Mutations in a minibinder against the sulfur carrier protein ThiS

The binder covered a stretch of beta strands and their flanking loops on ThiS, a sulfur carrier protein from Eubacteriales. This surface mixed exposed hydrophobic side chains with charged arginines and glutamates, and lay next to a glycine-rich C-terminal tail. The binder, a 92-residue miniprotein, faced it with strands of its own.

Target sequence: MINVNGVPQEGCEGLSLSAVLTKLGYAESRIAVELNGQIIPRRKHLEQGVSDGDHLEVVTFVGGG

Starting binder sequence: EDFTKKAVRSIDPKNGIEALAALIQGEGENAEFGFYLRLKNGRTEALMDFTAKELENEEEALKRFLEAAKKHNIDLEVAKKLFLEIIEKAKQ

Modelled complex:
Amino acid sequence: MINVNGVPQEGCEGLSLSAVLTKLGYAESRIAVELNGQIIPRRKHLEQGVSDGDHLEVVTFVGGG
Amino acid sequence: EDFTKKAVRSIDPKNGIEALAALIQGEGENAEFGFYLRLKNGRTEALMDFTAKELENEEEALKRFLEAAKKHNIDLEVAKKLFLEIIEKAKQ
């Protein structure tokens, strides 16, 4: 189980961060992502793994206009 | 100097505010960098974003950042300090 924006999420362990974000509906969104207090640059989302007990913060940027 | 390789942050513990910048979309000159706040309650709030090209004009970028900060009721002296520290760290 991981925590995303304060909400527990199951079924995310062993997935890439990219896969987790897609599962949660963030595909193609303009976002900044923190994993355990560390900002994960977008280009590293595919290689970053997610483990049991992780804390994820996802910040969404709504387009200007 | 290159937000695409690292994220940067600036902290003002007196006001319990942390400002952060990170790549949110795109590459090269069209790369977009989101500036966001982490508040005392742990919540995050998007402030605004810039393209890499827009950040080349730091004086204009600062003006825009301060306008956004004003809309979010952030002390402008605090906002200026946070922005300049983030930009300085990005150049390291």

All structures and outcomes here were predicted by a structural model, so they are plausible but have not been checked by experiment. Each trial made one mutation in the incumbent, meaning the best design up to that point.

Trial 1 made I24T in the binder's second strand, where Ile24 lay against the target's Arg30, Ile31, Ala32 and Phe61 and formed a backbone hydrogen bond to its Arg42. The variant came out behind the starting design in the prediction. It had no reliable placement on the target, so its contacts could not be read. Threonine is smaller and more polar than isoleucine, and probably covered this largely hydrophobic patch less well.

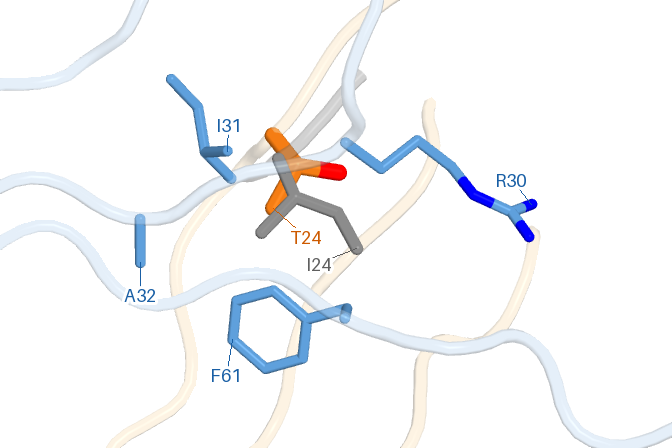
I24T is shown with the old side chain in gray, the new one in orange, and target residues Arg30, Ile31, Ala32 and Phe61 in blue. The close-ups each come from a single predicted structure, whose polar contacts are dashed; the text counts only contacts that most of the models share.

Trial 2, Q25Y, changed the neighboring Gln25, which rested against the target's Arg30. This variant was expected to be a weaker binder than the starting design. Its position on ThiS was uncertain, but a rigid aromatic ring may have fitted poorly where a flexible polar chain had been.

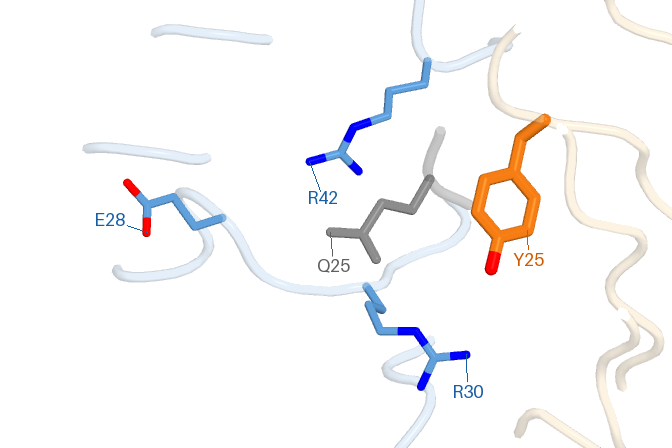
Q25Y is overlaid on the earlier design's pose, with target residues Glu28, Arg30 and Arg42.

In trial 3, D49F replaced a fourth-strand aspartate that formed a salt bridge with the target's Arg30. The prediction put the two designs about level, and the starting design stayed the incumbent. Phe49 lay against the target's Arg30, Gly63 and Gly64. Elsewhere, binder Arg9 gained a hydrogen bond to the backbone of target Gly37, while binder Gln25 lost contact with Arg30. The new interactions may have roughly repaid the lost ones.

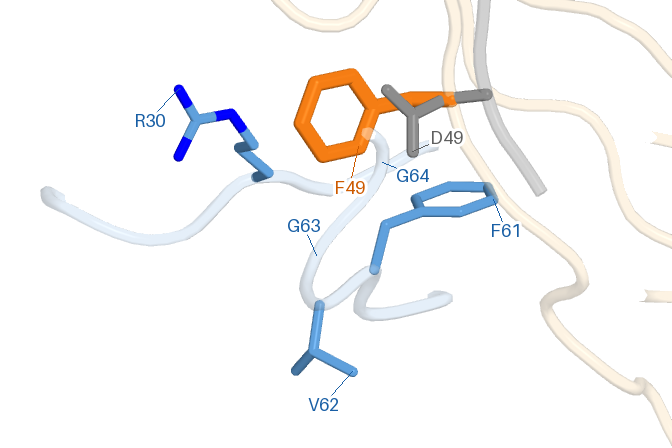
D49F is shown with target residues Arg30, Phe61, Val62, Gly63 and Gly64.

Trial 4 introduced A21R in the second strand, where Ala21 had no consistent contact with the target. The variant came out far ahead in the prediction and became the incumbent. Arg21 formed a salt bridge with the target's Glu34, hydrogen-bonded to the backbone of its Gly37 and lay along its Ile39. Arginine likely suited this spot because its hydrocarbon stem can cover a hydrophobic neighbor while its charged tip reaches an acid.

The binder also shifted on the target. Its Leu23 now met target Ala32 and Ile39, and its Gln25 hydrogen-bonded to the backbone of target Ile31. Meanwhile binder Ala7 left Ile39, and binder Ile24 left Arg30 and Ile31. One mutation had thus rearranged contacts well beyond its own position.

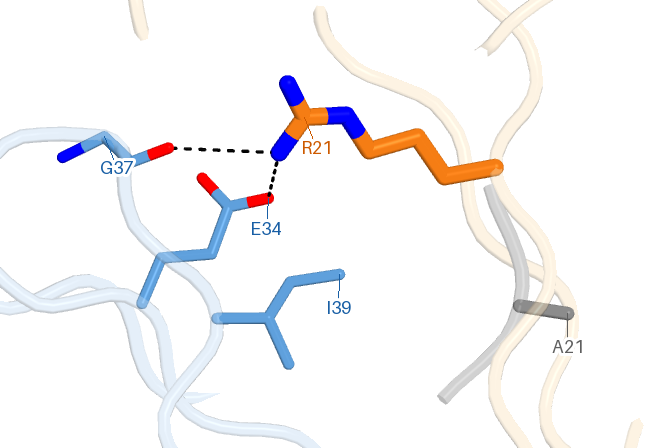
A21R is shown with the old binder laid onto the new pose, beside target residues Glu34, Gly37 and Ile39.

Trial 5, E1S, altered the binder's N-terminal glutamate, which only grazed the target's Arg43. The result was expected to be a stronger binder, making E1S/A21R the incumbent. Ser1 made no lasting contact with ThiS, so the contacts did not explain the gain.

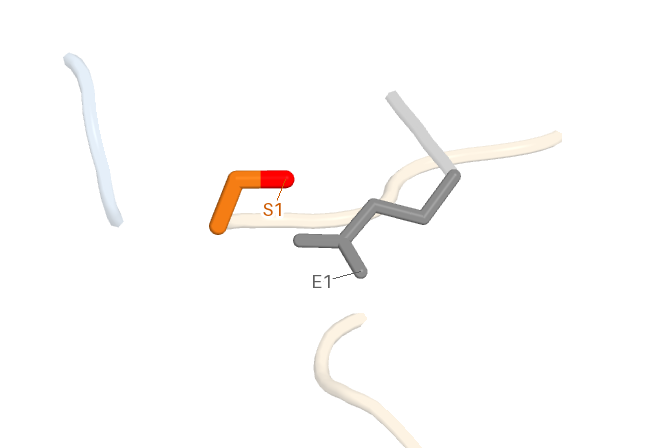
E1S is shown with the old binder laid onto the new pose and no target residue near enough to draw.

Trial 6 made Y36N in the third strand. Tyr36 lay against the target's Ala32, Glu34, Val59 and Phe61, and also hydrogen-bonded to Glu34. In the prediction the variant fell far behind the incumbent, and no dependable bound arrangement emerged. Asparagine can form hydrogen bonds, but it presumably lacked the reach and broad nonpolar face of the ring.

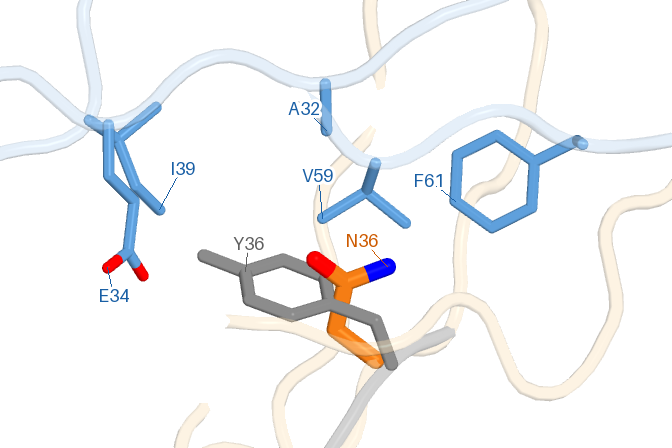
Y36N is overlaid on the earlier pose, with target residues Ala32, Glu34, Ile39, Val59 and Phe61.

In trial 7, A46G removed the methyl group with which Ala46, in the fourth strand, touched the target's Phe61. A much weaker binder was expected. Gly46 only brushed target Val59, Thr60 and Phe61. The methyl probably filled a small space against the ring, and glycine's flexibility may also have loosened the strand.

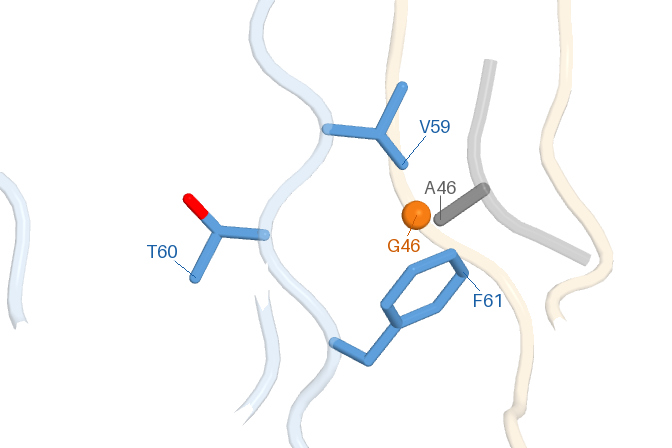
A46G is shown with target residues Val59, Thr60 and Phe61.

Trial 8, D2E, lengthened an acidic side chain in the binder's N-terminal loop. Asp2 rested against the target's Arg43, forming a salt bridge with it and a hydrogen bond to its backbone. The variant came out far behind in the prediction and could not be placed with confidence. Since the charge was unchanged, the exact reach of aspartate may have mattered.

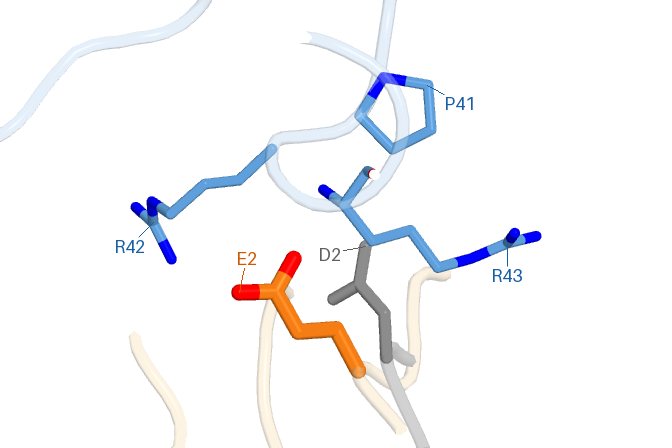
D2E is overlaid on the earlier pose, with target residues Pro41, Arg42 and Arg43.

Trial 9 returned to binder position 49 with D49S. In the incumbent, Asp49 paired with the target's Arg30, touched its Phe61 and hydrogen-bonded to the backbone of its Gly64. The serine variant was expected to be a far weaker binder, and its placement was unresolved. Serine perhaps gave up the salt bridge without offering the compensating surface that phenylalanine had, although phenylalanine was tested before the binder shifted.

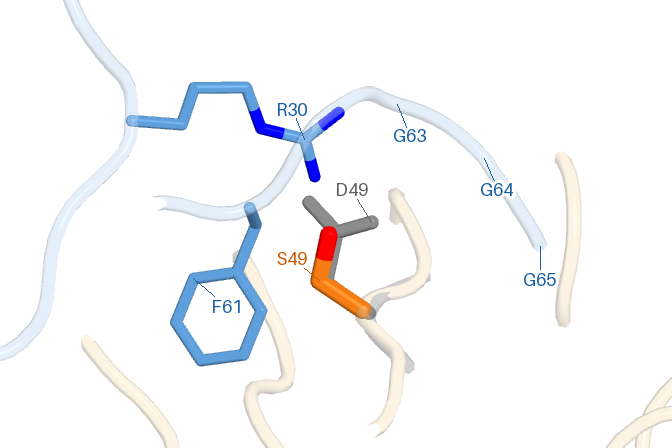
D49S is overlaid on the earlier pose, with target residues Arg30, Phe61, Gly63, Gly64 and Gly65.

Trial 10 made E54G in the binder's first helix, where Glu54 had only glancing contact with the target's Gly64. The prediction left this variant far behind, without a trustworthy bound position. So slight a contact hardly explained the loss, but glycine tends to destabilize helices and may have weakened the binder's own fold.

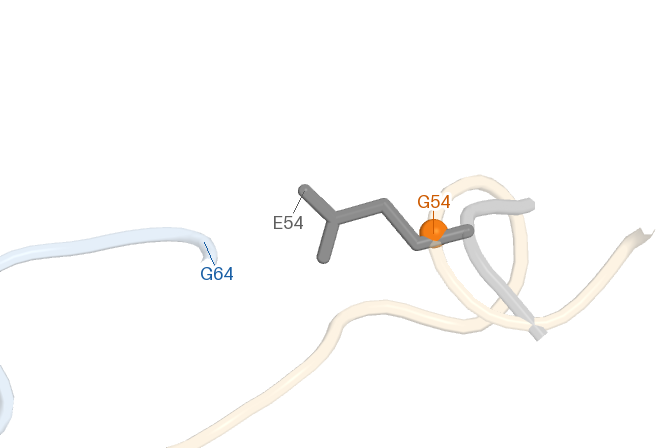
E54G is overlaid on the earlier pose, with target residue Gly64.

In trial 11, G42S added a side chain to a fourth-strand glycine that just skimmed the target's His55 and Glu57. The variant was expected to be a much weaker binder. No reliable complex was available to show why. The position may have needed backbone angles that glycine adopts easily, or had no room for a side chain.

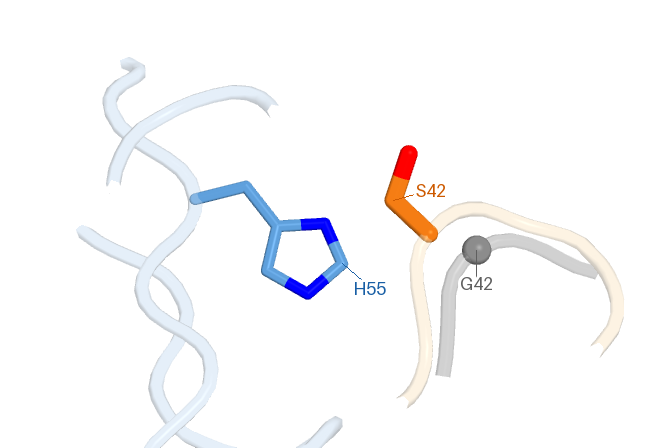
G42S is overlaid on the earlier pose, with target residue His55.

Trial 12, A46L, enlarged the binder alanine that sat against the target's Phe61. It came out far behind in the prediction, and its docking was uncertain. With both glycine and leucine disfavored, the likely reading was a close fit with room for a methyl group and little more.

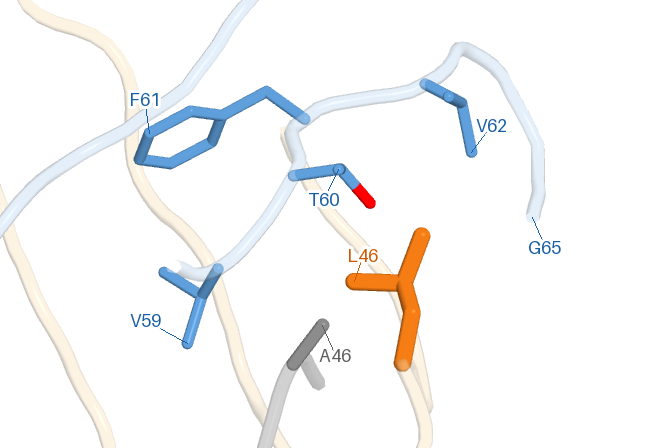
A46L is shown with target residues Val59, Thr60, Phe61, Val62 and Gly65.

Trial 13 made Q25V. In the incumbent, Gln25 hydrogen-bonded to the target backbone at Ile31 and Arg42 and also leaned on Arg42. A far weaker binder was expected, and the model settled on no convincing arrangement. Valine suits strands, but its side chain cannot form hydrogen bonds. Together with the earlier tyrosine result, this suggested that the site favored glutamine's slender shape and amide tip.

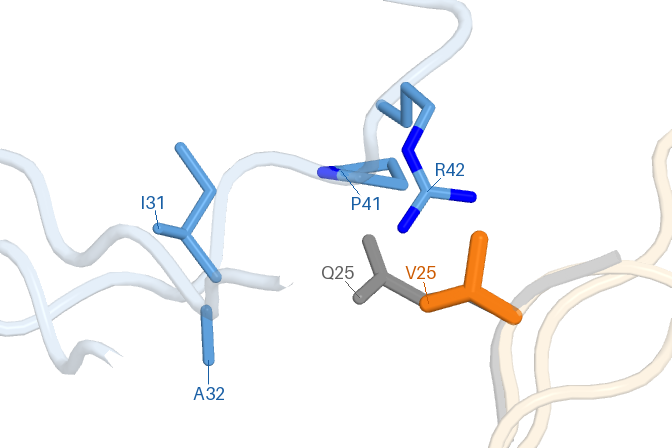
Q25V is overlaid on the earlier pose, with target residues Ile31, Ala32, Pro41 and Arg42.

In trial 14, R38P replaced a third-strand arginine that formed a salt bridge with the target's Glu34. The variant finished far behind in the prediction, with no secure placement. Proline removed the charge and also lacks the backbone NH used in strand pairing, so either the interface or the fold could have suffered.

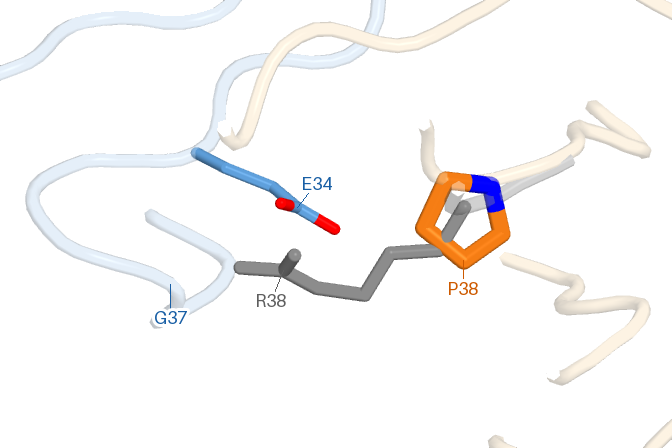
R38P is overlaid on the earlier pose, with target residues Glu34 and Gly37.

Trial 15, Y36G, removed the binder side chain that spanned target Ala32, Val59 and Phe61 and hydrogen-bonded to Glu34. This design was expected to be a much weaker binder, and it could not be positioned reliably. As with asparagine, losing the aromatic ring probably left the middle of the interface poorly filled.

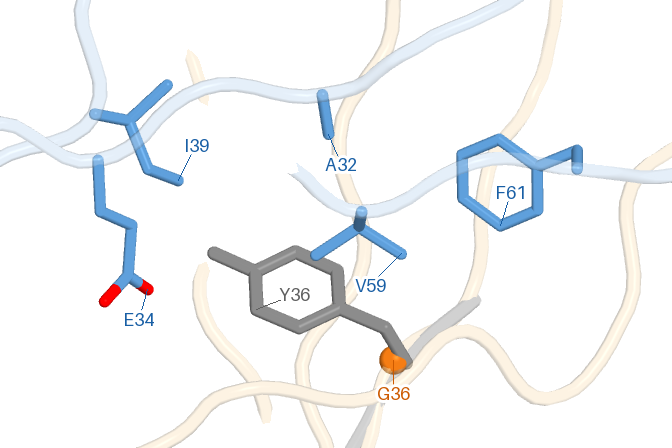
Y36G is overlaid on the earlier pose, with target residues Ala32, Glu34, Ile39, Val59 and Phe61.

Trial 16 reversed a third-strand charge with E32K. Binder Glu32 had paired with target Arg30 in the starting design, but in the incumbent its salt bridge was to target Arg42. The prediction placed the variant far behind and left its binding mode unclear. Lysine would likely have been repelled by these arginines.

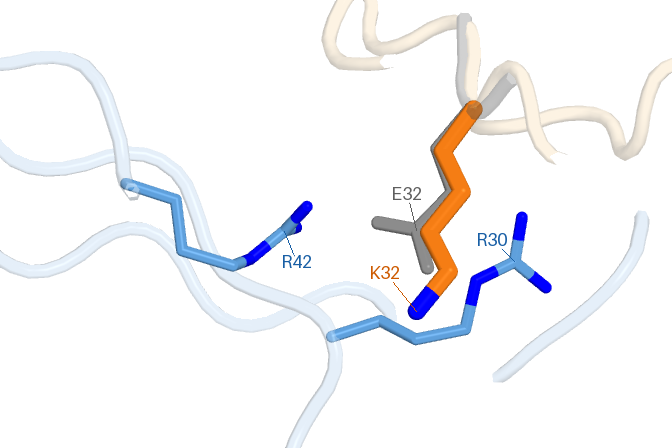
E32K is overlaid on the earlier pose, with target residues Arg30 and Arg42.

Trial 17 made I11F in a binder loop, where Ile11 had no regular contact with ThiS. The variant was expected to be a far weaker binder and had no well-defined position on the target. The contacts offered no explanation, though the larger ring might have disturbed the binder's own packing.

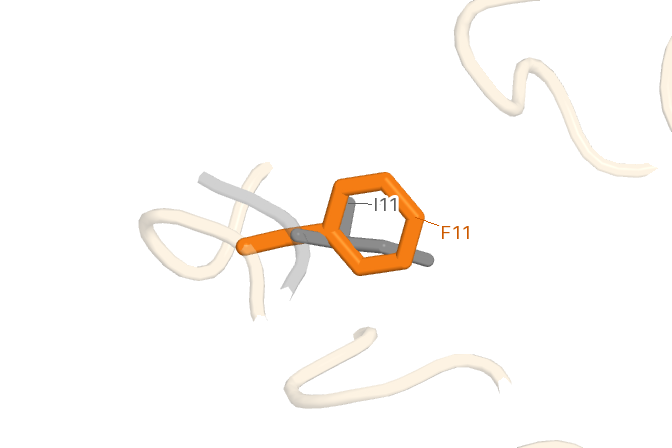
I11F is overlaid on the earlier pose, with no target residue near enough to draw.

Trial 18, K6E, reversed a charge in the first strand, where Lys6 made no sustained contact with the target. It came out ahead in the prediction and became the incumbent. Glu6 lay against the target's Ile39. Binder Glu32 gained contact with target Ser29 and a hydrogen bond to the backbone of Arg30, while binder Arg64 lost its hydrogen bond to the backbone of target Gly64. The added contacts may have helped, as may a more negative binder facing an arginine-bearing surface.

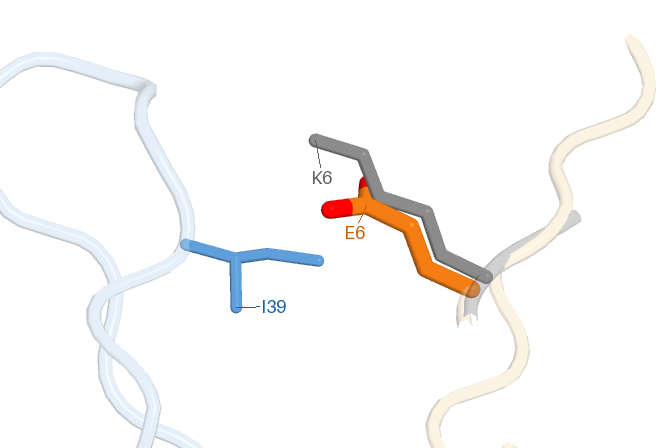
K6E is shown with target residue Ile39.

The best design of the series was E1S/K6E/A21R, which was expected to be a far stronger binder than the starting design and had a confidently predicted interface.

Final binder sequence: SDFTKEAVRSIDPKNGIEALRALIQGEGENAEFGFYLRLKNGRTEALMDFTAKELENEEEALKRFLEAAKKHNIDLEVAKKLFLEIIEKAKQ

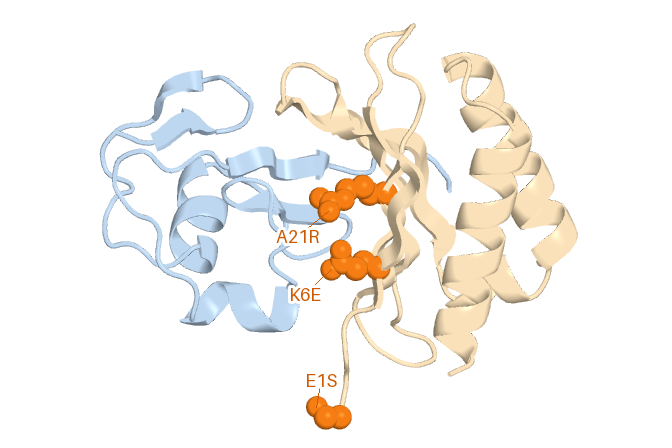
The whole final complex is shown with the target in pale blue, the binder in pale orange, and the side chains changed by E1S/K6E/A21R as orange spheres.

Taken together, the predictions favored a binder that closely covered the target's hydrophobic Ala32, Ile39, Val59 and Phe61. On the binder, this meant a tyrosine ring at position 36 and a side chain the size of alanine at 46, with Leu23, Arg21 and Glu6 gathered around target Ile39.

Around that center, the predictions favored complementary charges and well-placed hydrogen bonds. Binder Arg21 and Arg38 met target Glu34, while binder Glu32 and Asp49 met target Arg42 and Arg30, respectively, although phenylalanine at 49 was tolerated in the starting design. Glutamine at binder position 25 reached the target's backbone, and serine at 1 and aspartate at 2 were each preferred to glutamate. Binder Arg43 and Thr44 also engaged target Glu57, but no trial tested them.

The predictions argued against shrinking the binder's Tyr36, resizing Ala46, putting a positive charge at 32, or using threonine at 24, valine or tyrosine at 25, or serine at 49. They also disfavored changes likely to strain the binder itself: proline in a strand, glycine in a helix, a side chain at Gly42 or extra bulk at Ile11.